Side-chain edits in a minibinder against a thioesterase domain

The binder covers a patch of beta sheet and an adjoining loop on a thioesterase domain-containing protein from Rhodobacterales. The strands display valines and a phenylalanine alongside small polar residues and an arginine, while the loop carries a glycine, an arginine and a lysine.

The target sequence is: MPSAPQPDRLPVAPVSAEEVERNGSGAQALIGYHLDLTGADGAGRVILDIEDRHLNRHGSLHGGIVAMMLDAAGGFAVSRASEGEGLPNVATVSLNTNYVAPARGGHRVTAVGHVTGGGRKVVFASAQLLDQDGTLLATASGVFRCIRA

The starting minibinder, 70 residues long, is: HNDDEPPTEAEKERFFSIAAEFIREQGARHGVSEQRVAHFLDIARILADDGLSDDEDLRAFLRYLERQMQ

Modelled complex:
């Protein structure tokens, strides 16, 4: 129930650390990003401390990892907004990314996803990748399908 | 009607046809590239084939398309 009638929006309950751990994935384990699903704004936050293994041959965070982080951030924002218990899985139908600036090794980057609209079975989200100083590095717009929980 | 029944092929084609017409009209109005128009048509087909047929999903998708093509 992310859109209740209030002056702005009702706060979204944080997802417990235990529930986050139960919803981990092989991709998360492989890449090493962390989730923060505690924000009252309902955002999906995906955090990575960039290491050499994440870099492309030019020394910047690989664009595929950027896309993965934006996708996860949008998807978890959608999951948090879904009714019911837990974090239902969602399927990505489309993710359109724009790469604004490179991210460098040794930096912490955060992808922040927000629901931007939706119907009964389809939900739309945006996501932004930011460095530790708040510099915009990339954006995404996504179309997601809710999967039975 | 019964929301739990799968949509008919006619209902799927209605969803796709309305979305496709909107995509082409908005694309022409805003000068959207042929590649981006094809991209949105692909999404519309995927959603229709996946069984999205009700007006709530259609209206939400049209609003999304409008924002993307402005």
């Amino acid at each position: 129930m992310p859109s209740a009638p209030q002056p702005d929006r009702l706060p979204v309950a944080p997802v417990s650390a235990e529930e986050v751990e139960r919803n981990g994935s092989g991709a998360q384990a492989l890449i090493g990003y962390h989730l923060d699903l505690t924000g009252a704004d309902g955002a999906g936050r995906v955090i990575l401390d960039i290491e050499d293994r994440h870099l492309n041959r030019h020394g910047s965070l690989h664009g595929g990892i950027v896309a993965m982080m934006l996708d996860a951030a949008g998807g978890f924002a959608v999951s948090r907004a879904s009714e019911g218990e837990g974090l239902p899985n969602v399927a990505t139908v489309s993710l359109n990314t724009n790469y604004v600036a490179p991210a460098r090794g040794g930096h912490r980057v955060t992808a922040v996803g927000h629901v931007t609209g939706g119907g009964r079975k389809v939900v739309f989200a945006s996501a932004q990748l930011l460095d530790q100083d708040g510099t915009l590095l990339a954006t995404a717009s996504g179309v997601f399908r809710c999967i039975r929980a | 009607h019964n929301d739990d029944e799968p949509p008919t092929e006619a209902e799927k084609e209605r969803f796709f046809s309305i979305a496709a017409e909107f995509i082409r009209e908005q694309g022409a109005r805003h000068g959207v590239s042929e590649q981006r128009v094809a991209h949105f048509l692909d999404i519309a087909r995927i959603l229709a084939d996946d069984g999205l047929s009700d007006d709530e999903d259609l209206r939400a998708f049209l609003r999304y398309l409008e924002r993307q093509m402005q």

All structures and outcomes here come from a structural model, so they are plausible predictions that no experiment has checked.

At the start, Ile43, Ile46, Leu47 and Asp50 on the binder's second helix face the target's strands around Val93, Ser94 and Arg145. A connecting loop bearing Leu52 and Asp54 leads to the third helix, whose early residues meet the target's Gly119–Lys121 loop and whose later ones cover its Phe124. This design is the initial running best, and a candidate's edit is carried forward only if it improves on the running best.

Asp57Asn, early in the third helix, is predicted to be damaging. The aspartate hydrogen-bonds to the backbone of the target's Arg120 and Lys121 and rests against both residues and Val122. With asparagine, the binder cannot be placed reliably. Since the side chains are similar in size, the negative charge probably matters beside this basic loop.

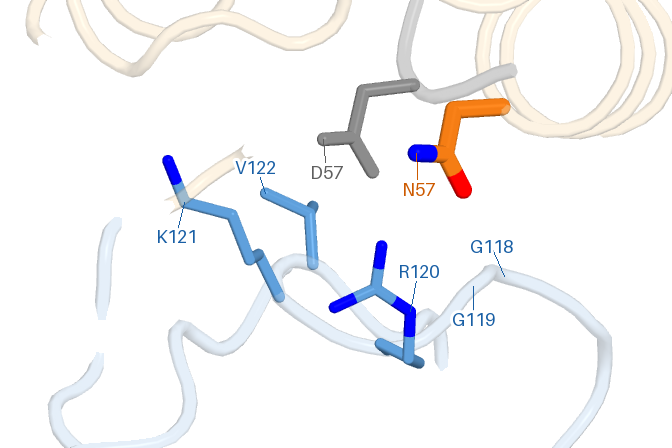
Asp57Asn beside the target's Gly118 to Val122, with the old side chain in gray, the new one in orange and target residues in blue. In every panel, a dashed line is a polar contact in that particular model; only those that persist from model to model count as bonds in the text.

With Tyr64Phe, further along that helix, predicted affinity falls sharply. Tyrosine lies against the target's Phe124 and Val143, whereas the phenylalanine candidate has no dependable binding arrangement. Only a hydroxyl group is removed, and the starting contacts do not explain so large a loss.

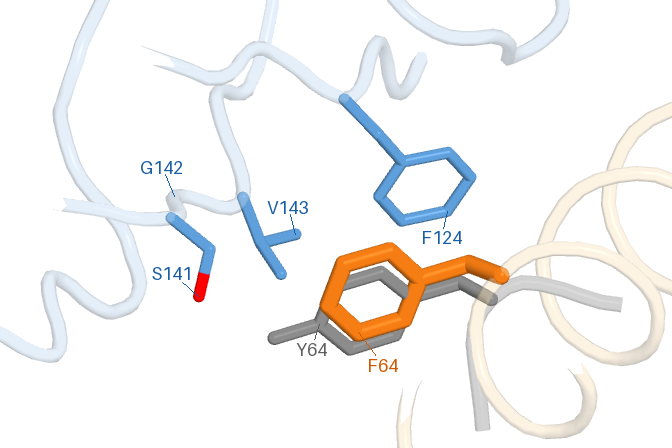
Tyr64Phe with the target's Phe124, Ser141 and Val143.

Ile46Tyr, in the second helix, is predicted to be deleterious. Isoleucine makes a nonpolar contact with the target's Val93, and tyrosine leaves the binder's position uncertain. A long aromatic side chain may fit here less well than a compact, branched one.

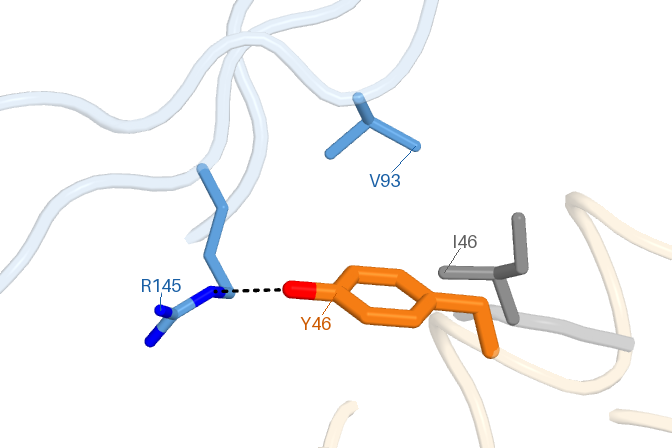
Ile46Tyr near the target's Val93 and Arg145.

Ile46Phe also lowers predicted affinity. Phenylalanine still touches the target's Val93, so keeping a contact does not guarantee keeping its value. With both aromatic edits faring worse, the ring is a likelier cause than tyrosine's hydroxyl.

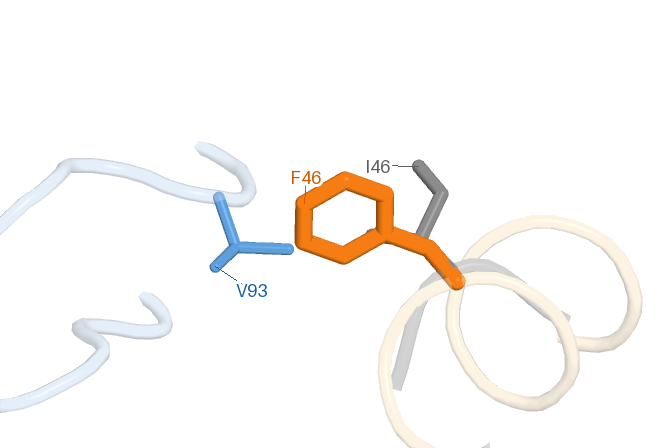
Ile46Phe next to the target's Val93.

Leu52Lys, in the binder's connecting loop, is predicted to be neutral. Leucine nestles against the target's Lys121, Val122 and Arg145, while lysine only grazes Arg120 and Lys121. Meanwhile the binder's Asp57 gains a hydrogen bond to the backbone of the target's Val122, which may offset the lost packing. The running best keeps its leucine.

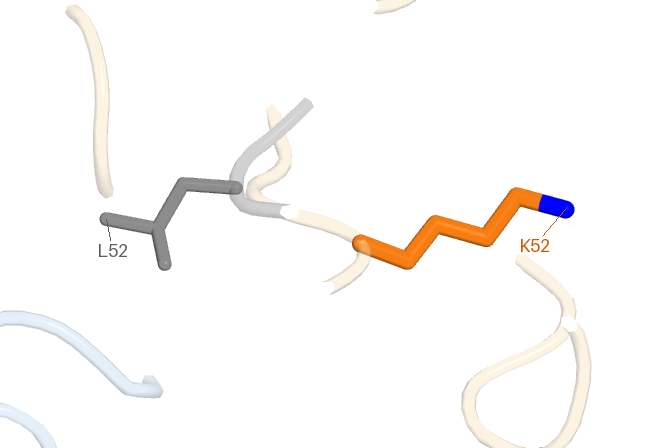
Leu52Lys, with the old binder superimposed on the new pose.

Asp57Leu is predicted to be severely damaging. Leucine's side chain cannot form aspartate's hydrogen bonds to the target's loop backbone, and no trustworthy complex emerges. Taken with the milder loss for asparagine, this suggests that the site rewards both polarity and charge.

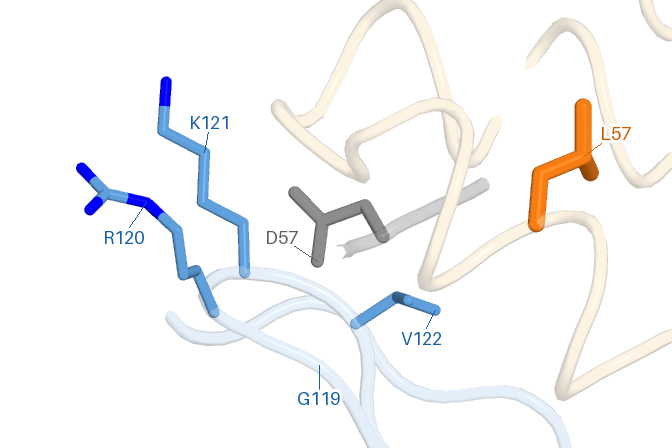
Asp57Leu superimposed on the earlier design's pose, with the target's Gly119 to Val122.

Asp3Pro, in the loop at the binder's N terminus, leaves predicted affinity about the same. A salt bridge to the target's Arg120 gives way to glancing contact with Arg120 and Lys121. That bridge appears dispensable, perhaps because the binder's Asp54 pairs with the same arginine. The edit is not kept.

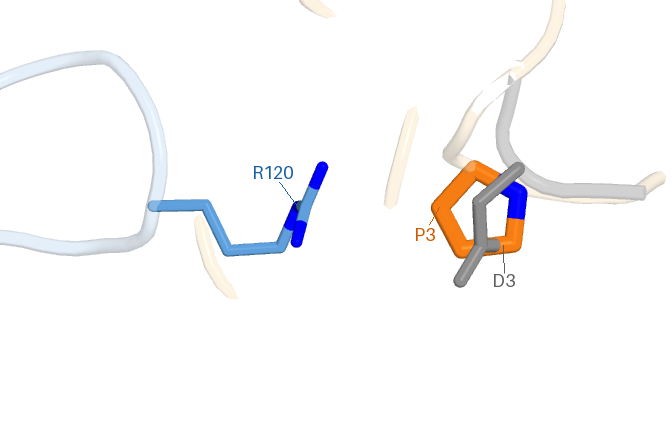
Asp3Pro and the target's Arg120.

Leu47Ser, in the second helix, brings a steep fall in predicted affinity. Leucine spans the target's Val93, Val122 and Arg145, and with serine the binder finds no convincing placement. A small polar residue probably leaves this largely nonpolar spot unfilled.

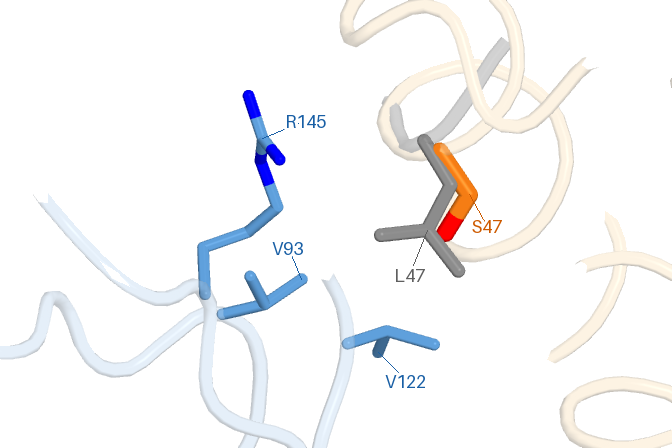
Leu47Ser overlaid on the earlier design's pose, with the target's Val93, Val122 and Arg145.

Arg67Trp, near the end of the third helix, is predicted to be strongly deleterious. Arginine only brushes the target's Thr116 and Phe124, yet tryptophan makes the whole arrangement doubtful. Losing such light contacts hardly explains the result, though the rigid ring may be hard to accommodate.

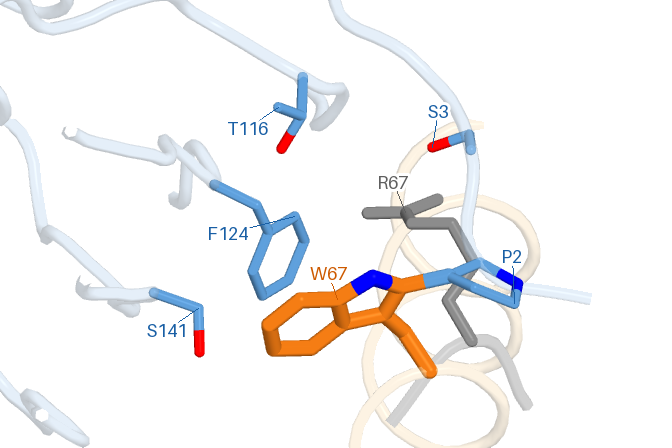
Arg67Trp among the target's Pro2, Ser3, Thr116, Phe124 and Ser141.

With Tyr64Thr, predicted affinity falls. Threonine keeps contact with the target's Phe124 but leaves Val143, instead touching Gly117 and hydrogen-bonding to the backbone of Gly118. The binder shifts, bringing its Leu65 and Gln68 onto the target's Phe124. The binder's Leu52, Asp54 and Glu56 lose their respective interactions with the target's Arg145, Arg120 and Gly119, and the new contacts apparently do not repay those losses.

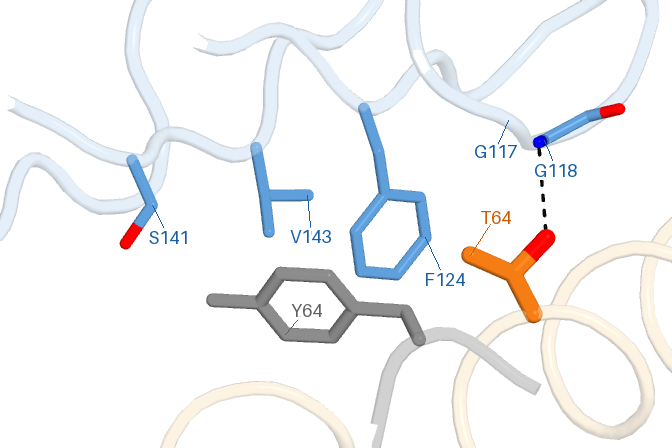
Tyr64Thr with the target's Gly117, Gly118, Phe124 and Val143.

Ile43Ser, in the second helix, is predicted to be highly damaging. Isoleucine sits against the target's Ser94, and the serine candidate has no reliable fit. Although its partner is polar, this position seems to need nonpolar bulk against the strand.

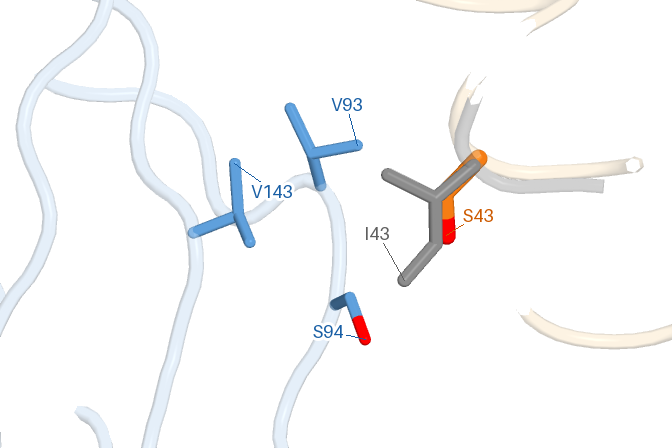
Ile43Ser near the target's Val93, Ser94 and Val143.

Tyr64Trp is predicted to be advantageous and enters the running best. Tryptophan covers the same target residues as tyrosine, Phe124 and Val143, and the binder's Asp57 adds a hydrogen bond to the backbone of the target's Val122. The broader ring may cover the sheet more fully. Size alone cannot be the rule, however, since phenylalanine fares worse than threonine. A polar group, which only phenylalanine lacks among these residues, may also count.

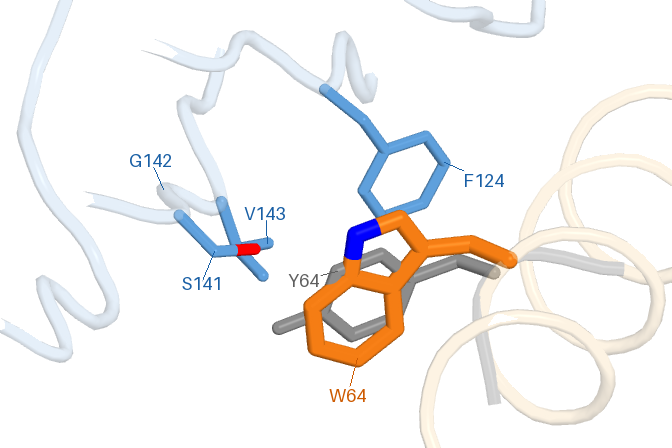
Tyr64Trp with the target's Phe124, Ser141 and Val143.

With Leu47Tyr, predicted affinity drops steeply. Leucine now contacts the target's Val93, Val122 and Val143, whereas tyrosine yields no credible complex. The ring may crowd a spot that serine underfills, and both put a hydroxyl near the valines.

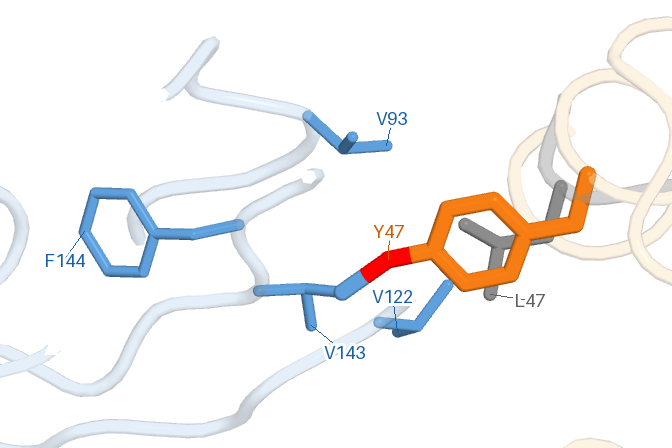
Leu47Tyr among the target's Val93, Val122, Val143 and Phe144.

Asp50Gln, at the end of the second helix, is predicted to be beneficial and is carried forward. Both side chains lean on the target's Arg145, but glutamine trades the salt bridge for a hydrogen bond. A neutral amide may be cheaper to strip of water than a carboxylate, or its extra length may help.

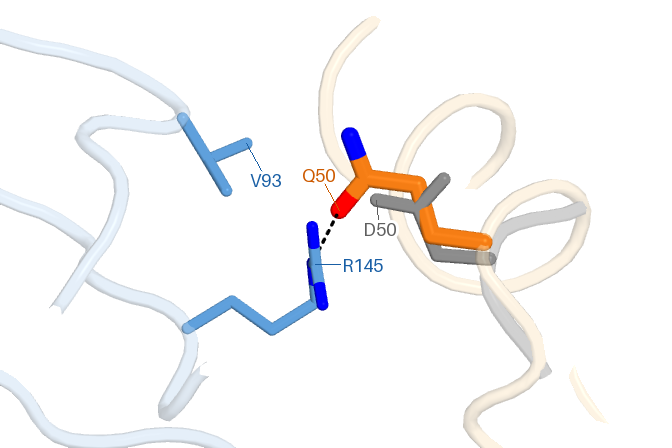
Asp50Gln beside the target's Val93 and Arg145.

Gln50Glu lowers predicted affinity. Glutamate keeps the packing against the target's Arg145 and restores a salt bridge in place of the hydrogen bond. Elsewhere, the binder's Asp3 loses its bridge to the target's Arg120, and its Arg67 loses a hydrogen bond that the running best makes to the backbone of the target's Thr116. Glutamate matches glutamine in length, so neutrality is the likelier advantage here.

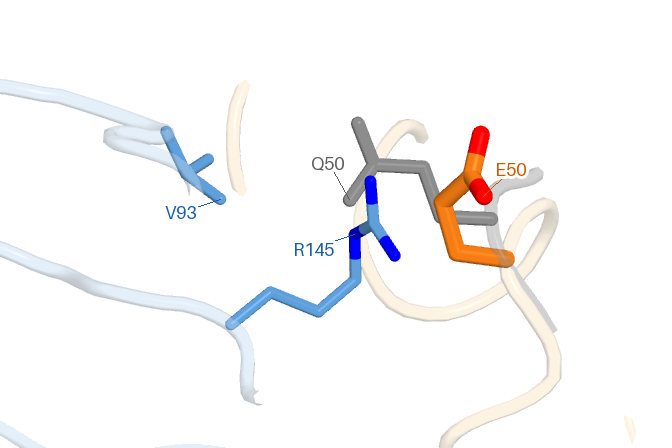
Gln50Glu beside the target's Val93 and Arg145.

Ala60Thr, in the third helix, is predicted to be severely deleterious. Alanine's methyl group rests on the target's Gly118, and threonine leaves the binder's placement in doubt. Glycine lets a helix come very close, probably leaving no room for a branched side chain.

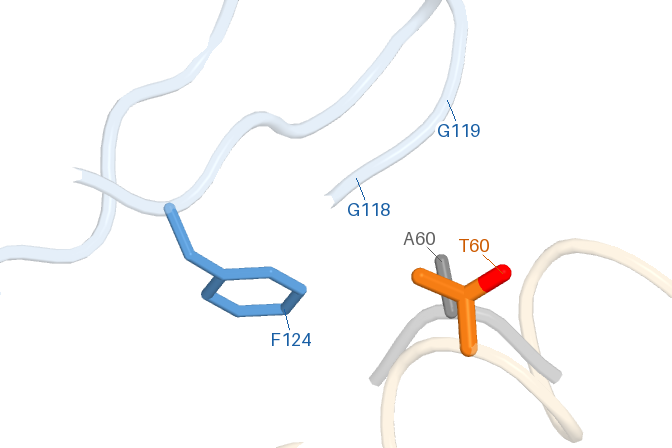
Ala60Thr with the target's Gly118, Gly119 and Phe124.

Arg67Glu is predicted to be tolerated, with no clear gain, and is not kept. Arginine's hydrogen bond to the backbone of the target's Thr116 disappears, and glutamate makes no lasting contact. That bond therefore seems to contribute little.

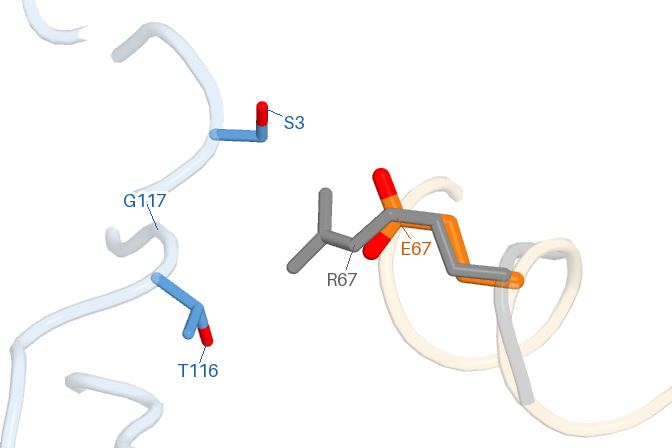
Arg67Glu near the target's Ser3, Thr116 and Gly117.

With Leu52Val, predicted affinity rises, and the edit joins the running best. Valine touches only the target's Val122, giving up Lys121 and Arg145. The backbone of the binder's Gly51 now hydrogen-bonds to the target's Lys121, and the binder's Asp57 reaches the target's Gly119, although the binder's Gln68 loses its hydrogen bond to the target's Ser141. The shorter side chain may let the two loops settle closer together.

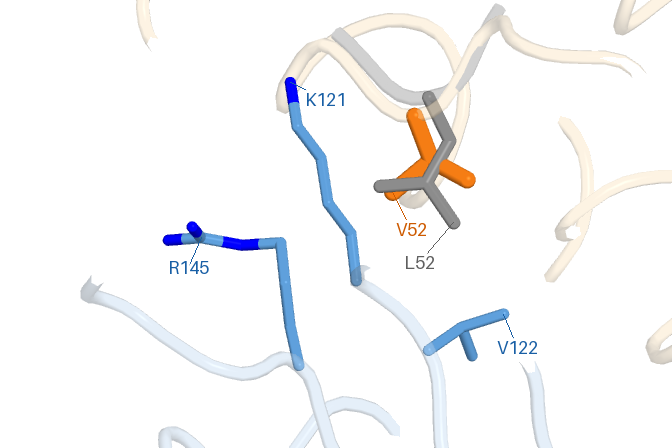
Leu52Val with the target's Lys121, Val122 and Arg145.

The best design overall carries Asp50Gln/Leu52Val/Tyr64Trp. It is predicted to bind far better than the start, and its interface is modelled with confidence.

Its sequence is: HNDDEPPTEAEKERFFSIAAEFIREQGARHGVSEQRVAHFLDIARILADQGVSDDEDLRAFLRWLERQMQ

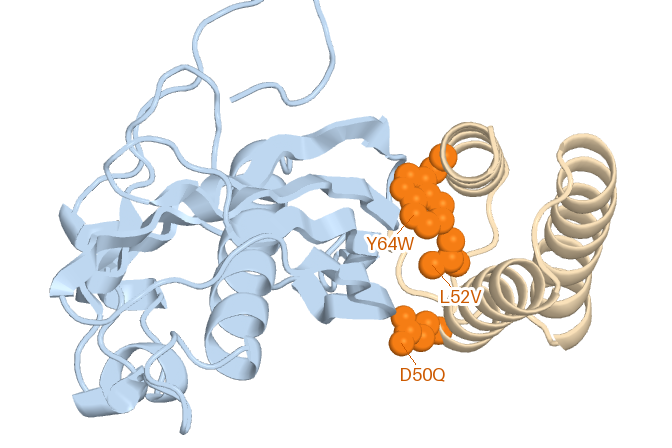
The final complex, with the target in pale blue, the binder in pale orange and the Asp50Gln/Leu52Val/Tyr64Trp side chains as orange spheres.

Over the target's sheet, the predictions favor branched aliphatic side chains at binder positions 43, 46 and 47, covering the target's Val93, Ser94, Val122 and Val143. They also favor tryptophan at 64 over the target's Phe124 and Val143, a small alanine at 60 against its Gly118, and neutral glutamine at 50 beside its Arg145. At the target's basic loop, they favor aspartate at 57 to hydrogen-bond with the backbone, and a compact valine at 52. The polar contacts of binder positions 3 and 67 appear expendable. The predictions disfavor serine at 43 or 47, aromatic rings at 46, 47 or 67, an acid at 50, loss of the charge at 57, added bulk at 60, and phenylalanine or threonine at 64.